The target is a glycosyltransferase 2-like domain-containing protein from Bacteria candidate phyla.

Target sequence, possibly a single domain: MTVPVRYLRLDMDETTAADKYHVLSAIATEETAVYSSRHLMLRNHAVQTIIAMEITALPFLFYDLSKRGWGCHWQMAAVNEILKHNGLPEVKIPKIFWGRVRILQTYYVKYGLAHGYLKFNQRFNFWLKIYTWFLWQFWRAKMWFSVHKQR

Starting minibinder sequence: NPSPGEVSPEDEQRLFLGLFEELIELLREELAAVRAGDTEDTPYTEEQAERMLAFAEKMHAAAAAGNDDEEAIQAMLNAF

Computed backbone of the complex, before any changes:
Amino acid sequence: MTVPVRYLRLDMDETTAADKYHVLSAIATEETAVYSSRHLMLRNHAVQTIIAMEITALPFLFYDLSKRGWGCHWQMAAVNEILKHNGLPEVKIPKIFWGRVRILQTYYVKYGLAHGYLKFNQRFNFWLKIYTWFLWQFWRAKMWFSVHKQR
Amino acid sequence: NPSPGEVSPEDEQRLFLGLFEELIELLREELAAVRAGDTEDTPYTEEQAERMLAFAEKMHAAAAAGNDDEEAIQAMLNAF
């Protein structure tokens, strides 16, 4: 497979990580817009090139995830692959939230904050604590009910 | 251009408003299920679901107004 011509515009010898990420991210977003499957998104060359940036890409990926309300599936897939490649803990998301992109986004944002990939205003970290505590109360009750209903 | 991973205060507020809106939507769905008598996946009484929704709406309103009085917000959380 040949590298698409638009990737050749990256001047590899003097391109900063930020410049490289932003060019590739725009391409990845455009080229994966028609996909609904994370497996297909992972086959995208721009996504794979971002994954090849390894840990260096994580702050950029987590920043994008903190900013977007939807259309962040390729960023989540890329984070998962980089964490896996580096033997780092995965982002754990309760099964009852697997259809709710903004809630999935919350778990990635919390991970990014806990591991130093994201920085928020300190007062706004308080809001995240309230949100996640309340979500935890909801999830705990649903999980307990599901287990006891099964047997 | 900010350092990688730094989030502007405007983007932080947009994020939290969106998160609380999603939470409110989820709680409205739960309350509707309780009111319809669908108890298969709904462990809450109608009163509990109503209280959770009212609390989430208060938090959304506080975040929208830019209220960051942590003691007052913590007191609302403790009273829940």

All structures and outcomes described here are computed predictions, and none has been measured.

In round 1, the binder mutations p.Leu23Phe/p.Pro43Leu come out behind the starting design in the prediction. In this parent sequence, Leu23 in helix 1 rests against target Tyr131 and Phe134, while the loop residue Pro43 meets target Ala141, Lys142 and Phe145. The variant cannot be placed reliably on the target. Extra bulk may fit poorly, but neither mutation can be singled out.

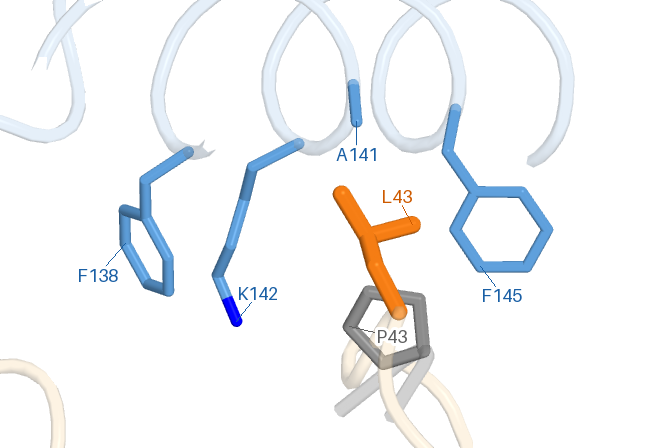
Binder p.Pro43Leu beside target Ala141, Lys142 and Phe145, with the old side chain gray, the new one orange and target residues blue. Dashes in these pictures mark polar contacts in a single prediction; only those that persist from model to model count as bonds in the text.

Round 2 introduces p.Phe20Tyr/p.Leu26Phe, a pair that is inferior by the score. In the parent's helix 1, Phe20 lies against target Trp127 and Tyr131, and Leu26 against target Arg100. The variant's binding geometry is uncertain, so a cost from burying a hydroxyl or accommodating a ring remains conjecture.

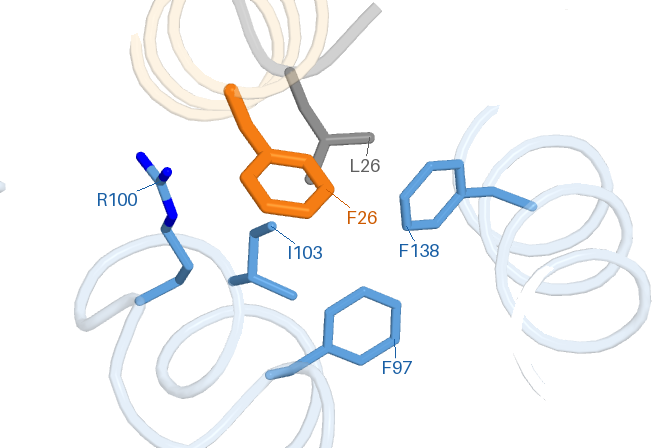
Binder p.Leu26Phe with target Phe97, Arg100, Ile103 and Phe138.

The mutations of round 3, p.Leu23Lys/p.Glu30Arg, are expected to reduce affinity. No dependable pose emerges, but the parent suggests why. Lysine brings a charge to where binder Leu23 meets aromatic rings, and arginine replaces a glutamate that forms a salt bridge with target Lys142, potentially turning attraction into repulsion.

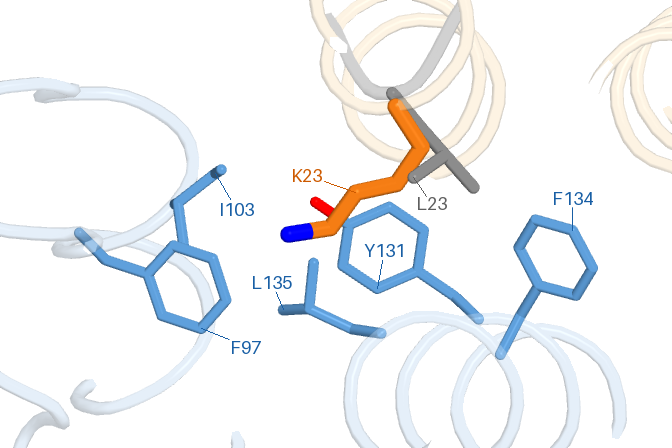
Binder p.Leu23Lys, superimposed on the parent's pose, with target Phe97, Ile103, Tyr131, Phe134 and Leu135.

With p.Phe20Ile/p.Thr42Ala, round 4 falls behind in the prediction, leaving the starting design as the parent. Binder Thr42 only grazes target Phe145, whereas binder Phe20 sits against target Trp127 and Tyr131. Loss of the ring is a plausible cause, although the mutations are not separated and the variant has no trustworthy pose.

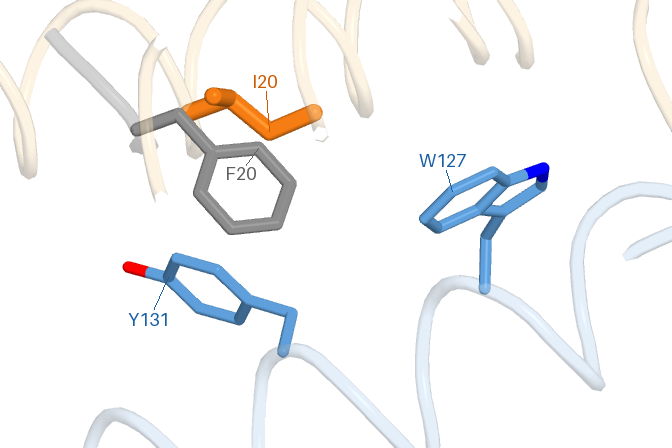
Binder p.Phe20Ile beside target Trp127 and Tyr131.

Round 5 tests p.Glu12Gln, which comes out far ahead in the prediction and gives the new parent sequence. Like the glutamate, Gln12 in helix 1 contacts target Phe120 and Phe124 and hydrogen-bonds to the backbone of target Asn121. Elsewhere, binder Glu22 loses its salt bridge to target Arg100. These contacts do not explain so large a gain; a neutral amide may simply cost less to desolvate beside aromatic rings than a carboxylate.

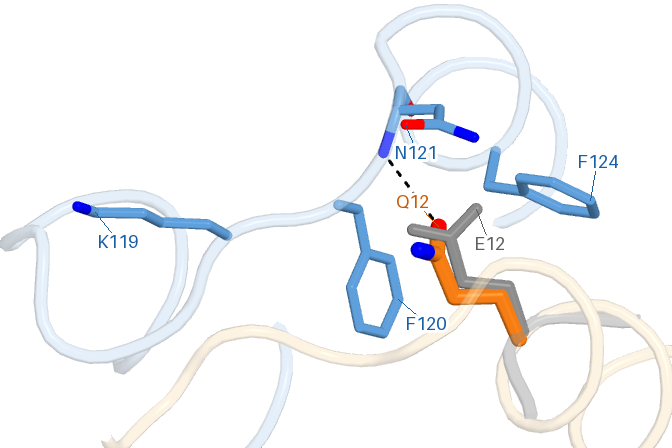
Binder p.Glu12Gln among target Lys119, Phe120, Asn121 and Phe124.

In round 6, p.Leu19Ile/p.Glu30Asp is inferior by the score. Binder Ile19 retains the leucine's contacts with target Thr106 and Tyr131. The shorter Asp30 still pairs with target Lys142 but no longer reaches Phe138, and binder Tyr44 loses its hydrogen bond to that phenylalanine's backbone. These losses, or the lower helix propensity of both new residues, may outweigh salt bridges gained elsewhere.

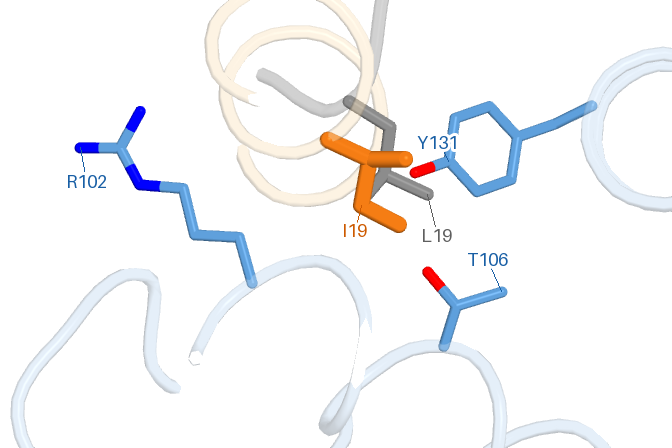
Binder p.Leu19Ile near target Arg102, Thr106 and Tyr131.

Round 7, p.Gln12Asn, finishes level with the parent in the prediction and is not retained. The shorter amide still touches target Phe120 and Phe124 but gives up the hydrogen bond to target Asn121, which suggests that this bond contributes little.

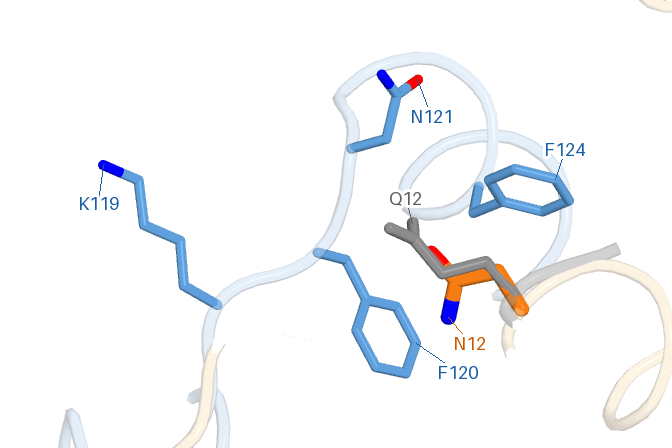
Binder p.Gln12Asn with target Lys119, Phe120, Asn121 and Phe124.

The pair in round 8, p.Asp41Ser/p.Ala63Phe, is expected to enhance affinity and is carried forward. Binder Ser41 preserves the loop's backbone hydrogen bond to target Lys142. In helix 2, where alanine met only target Trp127, Phe63 also covers target Arg123 and Phe124, and its backbone hydrogen-bonds to the arginine. Binder Gln13 gains a hydrogen bond to that arginine too. The broader packing probably helps, though removing the charge at position 41 may also contribute.

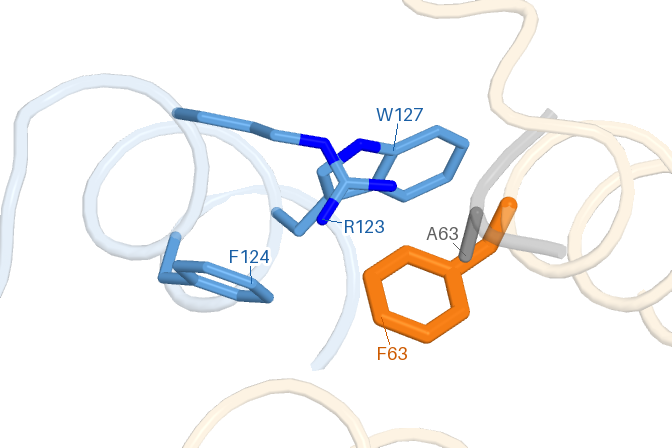
Binder p.Ala63Phe beside target Arg123, Phe124 and Trp127.

In round 9, p.Glu29Lys leaves predicted affinity essentially unchanged, and the parent stands. Binder Glu29 forms a salt bridge with target Arg100, whereas the lysine finds no lasting partner. Tolerance of a charge reversal implies that this pairing is dispensable.

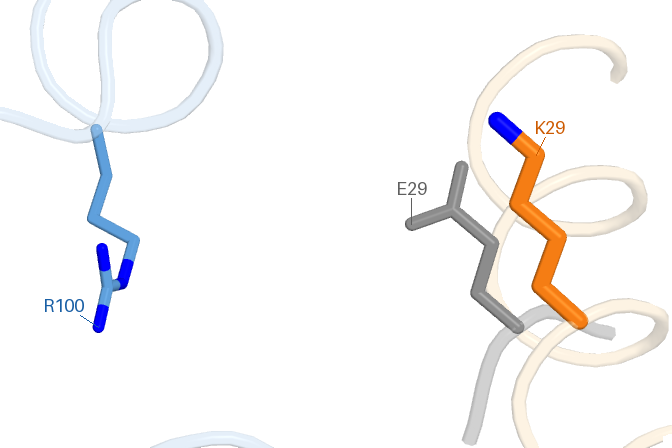
Binder p.Glu29Lys and target Arg100.

Round 10 brings p.Phe16Met, which is comparable by the score and is not adopted. From helix 1, methionine keeps the ring's contacts with target Phe124, Trp127 and Leu128 while losing Phe120. A flexible hydrophobic side chain apparently suffices here.

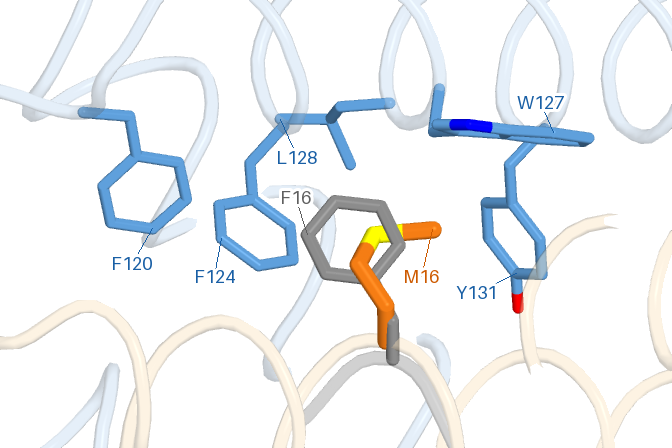
Binder p.Phe16Met among target Phe120, Phe124, Trp127, Leu128 and Tyr131.

With p.Arg14Asp/p.Leu19Phe, round 11 comes out ahead in the prediction, and both mutations enter the parent sequence. Binder Arg14 has no stable partner, whereas Asp14 touches target Arg68. Binder Phe19 retains the leucine's contacts with target Arg102 and Tyr131 and extends to Gln105 and Thr106. Nearby, binder Asp11 gains a salt bridge to target Lys67. Fuller packing and a better charge match with this basic loop could each contribute.

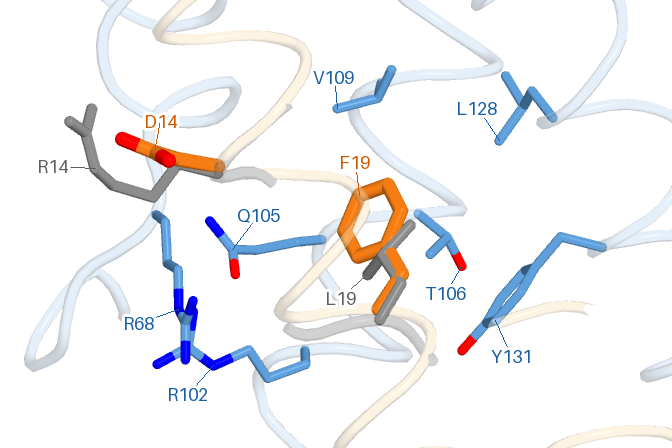
Binder p.Arg14Asp/p.Leu19Phe with target Arg68, Arg102, Gln105, Thr106 and Tyr131.

Round 12 examines p.Gln12Met, which ties in the prediction, so glutamine stays. Methionine lies against target Phe120 and Phe124 without the hydrogen bond to Asn121. Since asparagine and methionine both match glutamine, the advantage over glutamate seems to come from removing the negative charge.

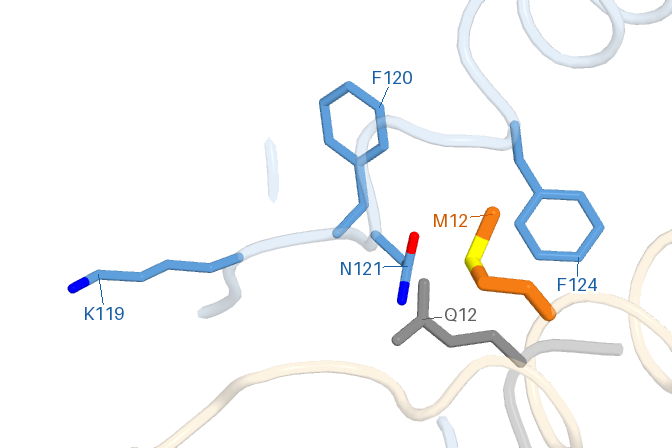
Binder p.Gln12Met near target Lys119, Phe120, Asn121 and Phe124.

In round 13, p.Phe16His/p.Leu26Ile is expected to reduce affinity. Binder His16 gains a hydrogen bond to the backbone of target Phe124 but loses contact with Leu128, while binder Ile26 exchanges target Phe97 for Ile103. A polar imidazole may suit the hydrophobic surroundings poorly, although a β-branched residue in helix 1 could also carry a cost.

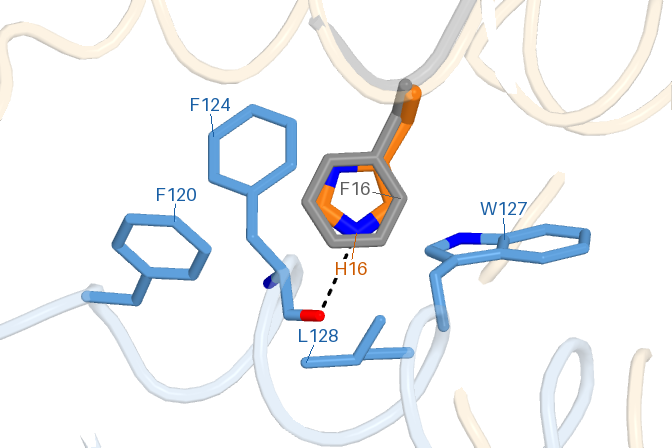
Binder p.Phe16His among target Phe120, Phe124, Trp127 and Leu128.

Round 14 combines p.Phe16Val/p.Phe19Leu and comes out behind in the prediction. Binder Val16 merely brushes target Phe124 and Trp127, and Leu19 keeps target Tyr131 while withdrawing from Arg102, Gln105 and Thr106. Shrinking both side chains probably leaves this face of helix 1 underpacked.

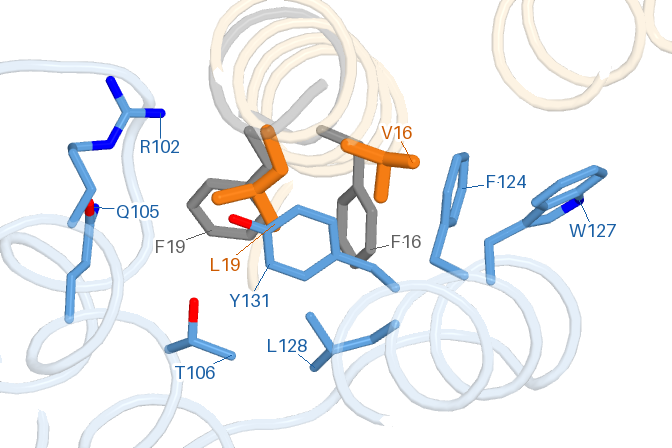
Binder p.Phe16Val/p.Phe19Leu with target Arg102, Gln105, Thr106, Phe124, Trp127 and Tyr131.

The mutation in round 15, p.Pro4Tyr, is equivalent by the score and is set aside. In the parent, Pro4 in the N-terminal loop makes no persistent contact, while tyrosine reaches target Phe60. An added contact from a presumably mobile segment appears to be worth little.

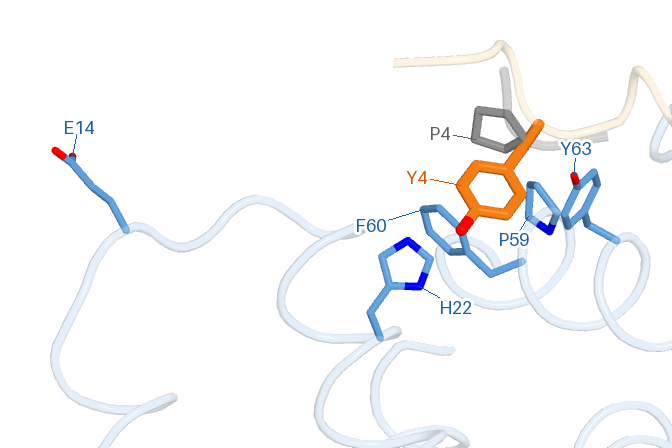
Binder p.Pro4Tyr near target Pro59, Phe60 and Tyr63.

Round 16, p.Asp11Ser, is expected to leave affinity much as it is, and the parent is kept. Serine forfeits the salt bridge to target Lys67 and only skims that residue and Ser66. As at binder position 29, the ion pair seems optional.

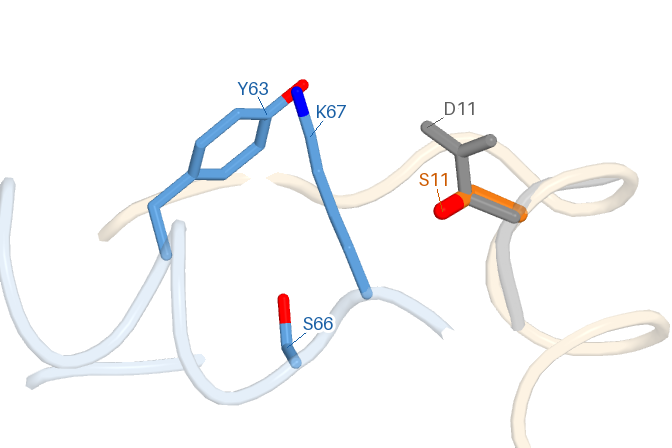
Binder p.Asp11Ser beside target Tyr63, Ser66 and Lys67.

In round 17, p.Thr42Leu draws level in the prediction and is not carried forward. The binder's loop threonine scarcely reaches target Phe145, and leucine makes only glancing contact with target Lys142 and Phe145, so its added hydrophobic surface probably goes unused.

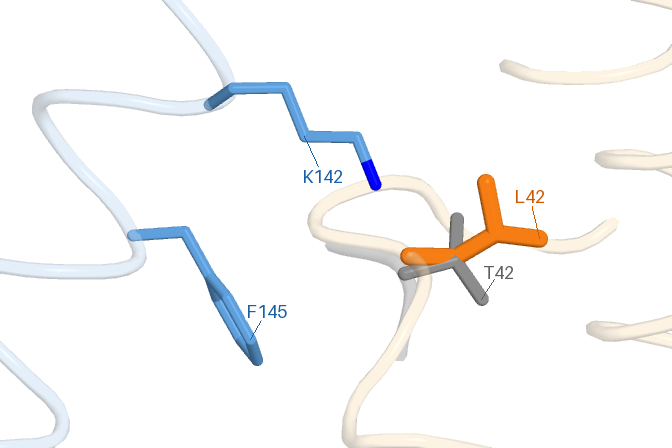
Binder p.Thr42Leu with target Lys142 and Phe145.

Round 18 introduces p.Gln13Asp/p.Phe16Leu, which is superior by the score and becomes the parent sequence. Binder Asp13 turns a hydrogen bond with target Arg123 into a salt bridge, giving up contact with Phe124. Binder Leu16 keeps target Phe124 and Trp127 but loses Phe120 and Leu128, while binder Leu15 gains target Val109 and Phe124. The ion pair, the repacking or both may account for the gain.

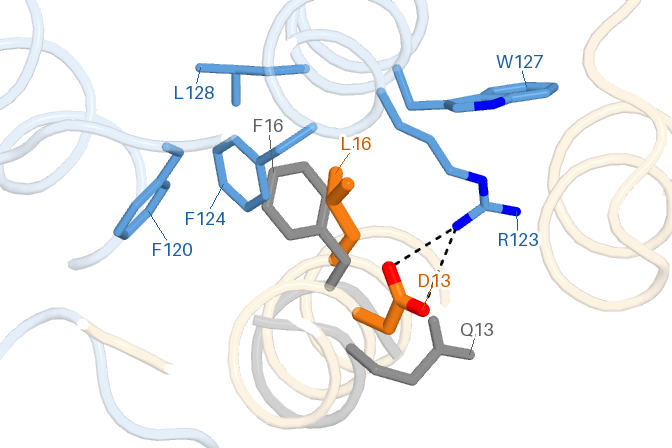
Binder p.Gln13Asp/p.Phe16Leu among target Phe120, Arg123, Phe124, Trp127 and Leu128.

With p.Phe55Leu/p.Phe63Leu, round 19 matches the parent in the prediction and does not replace it. Binder Leu55 maintains contact with target Trp133 and Phe134. Binder Leu63 no longer lies against target Arg123, but retains its backbone hydrogen bond to that residue and its contact with Trp127. Neither helix 2 position appears to require a ring.

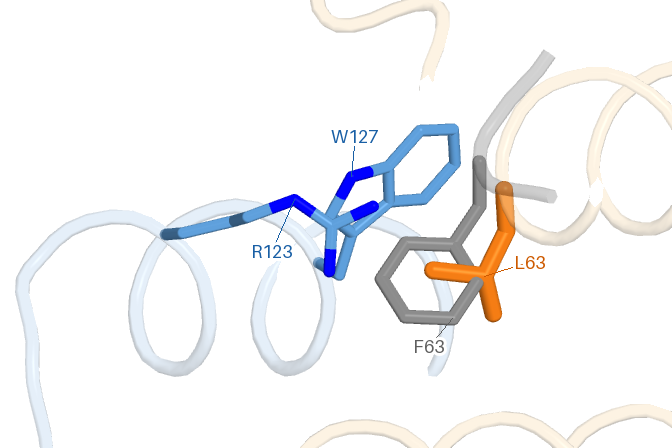
Binder p.Phe63Leu beside target Arg123 and Trp127.

The best design overall is that of round 18, which comes out far ahead of the start in the prediction and has a confidently modelled interface. It carries p.Glu12Gln/p.Gln13Asp/p.Arg14Asp/p.Phe16Leu/p.Leu19Phe/p.Asp41Ser/p.Ala63Phe.

Its sequence is: NPSPGEVSPEDQDDLLLGFFEELIELLREELAAVRAGDTESTPYTEEQAERMLAFAEKMHAAFAAGNDDEEAIQAMLNAF

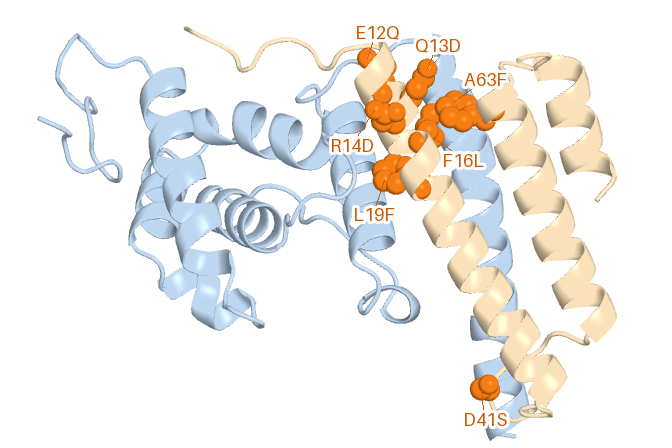
The final complex, with the target pale blue, the binder pale orange and side chains that differ from the start as orange spheres.

The predictions favor a binder that lays a hydrophobic face along the target's aromatic stretch from Phe120 to Phe138. Binder positions 15, 16, 19, 20, 23 and 26 carry much of this face, supported by 55, 59 and 63 in helix 2 and by 73 and 77 in helix 3. The clearest preference is for an uncharged residue at position 12. Position 16 accepts phenylalanine, methionine or leucine. Paired mutations point, less directly, to phenylalanine at 19, a sizeable hydrophobic residue at 63, and aspartates at 13 and 14 facing target Arg123 and Arg68. Binder positions 4, 11, 29 and 42 tolerate the substitutions tried.

The predictions also favor keeping binder Phe20, Leu23, Leu26, Glu30 and Pro43, although each is changed only alongside another residue. With the same reservation, they argue against polar or undersized side chains on the hydrophobic face, added bulk at binder positions 23 and 26, and positive charge opposite target Lys142.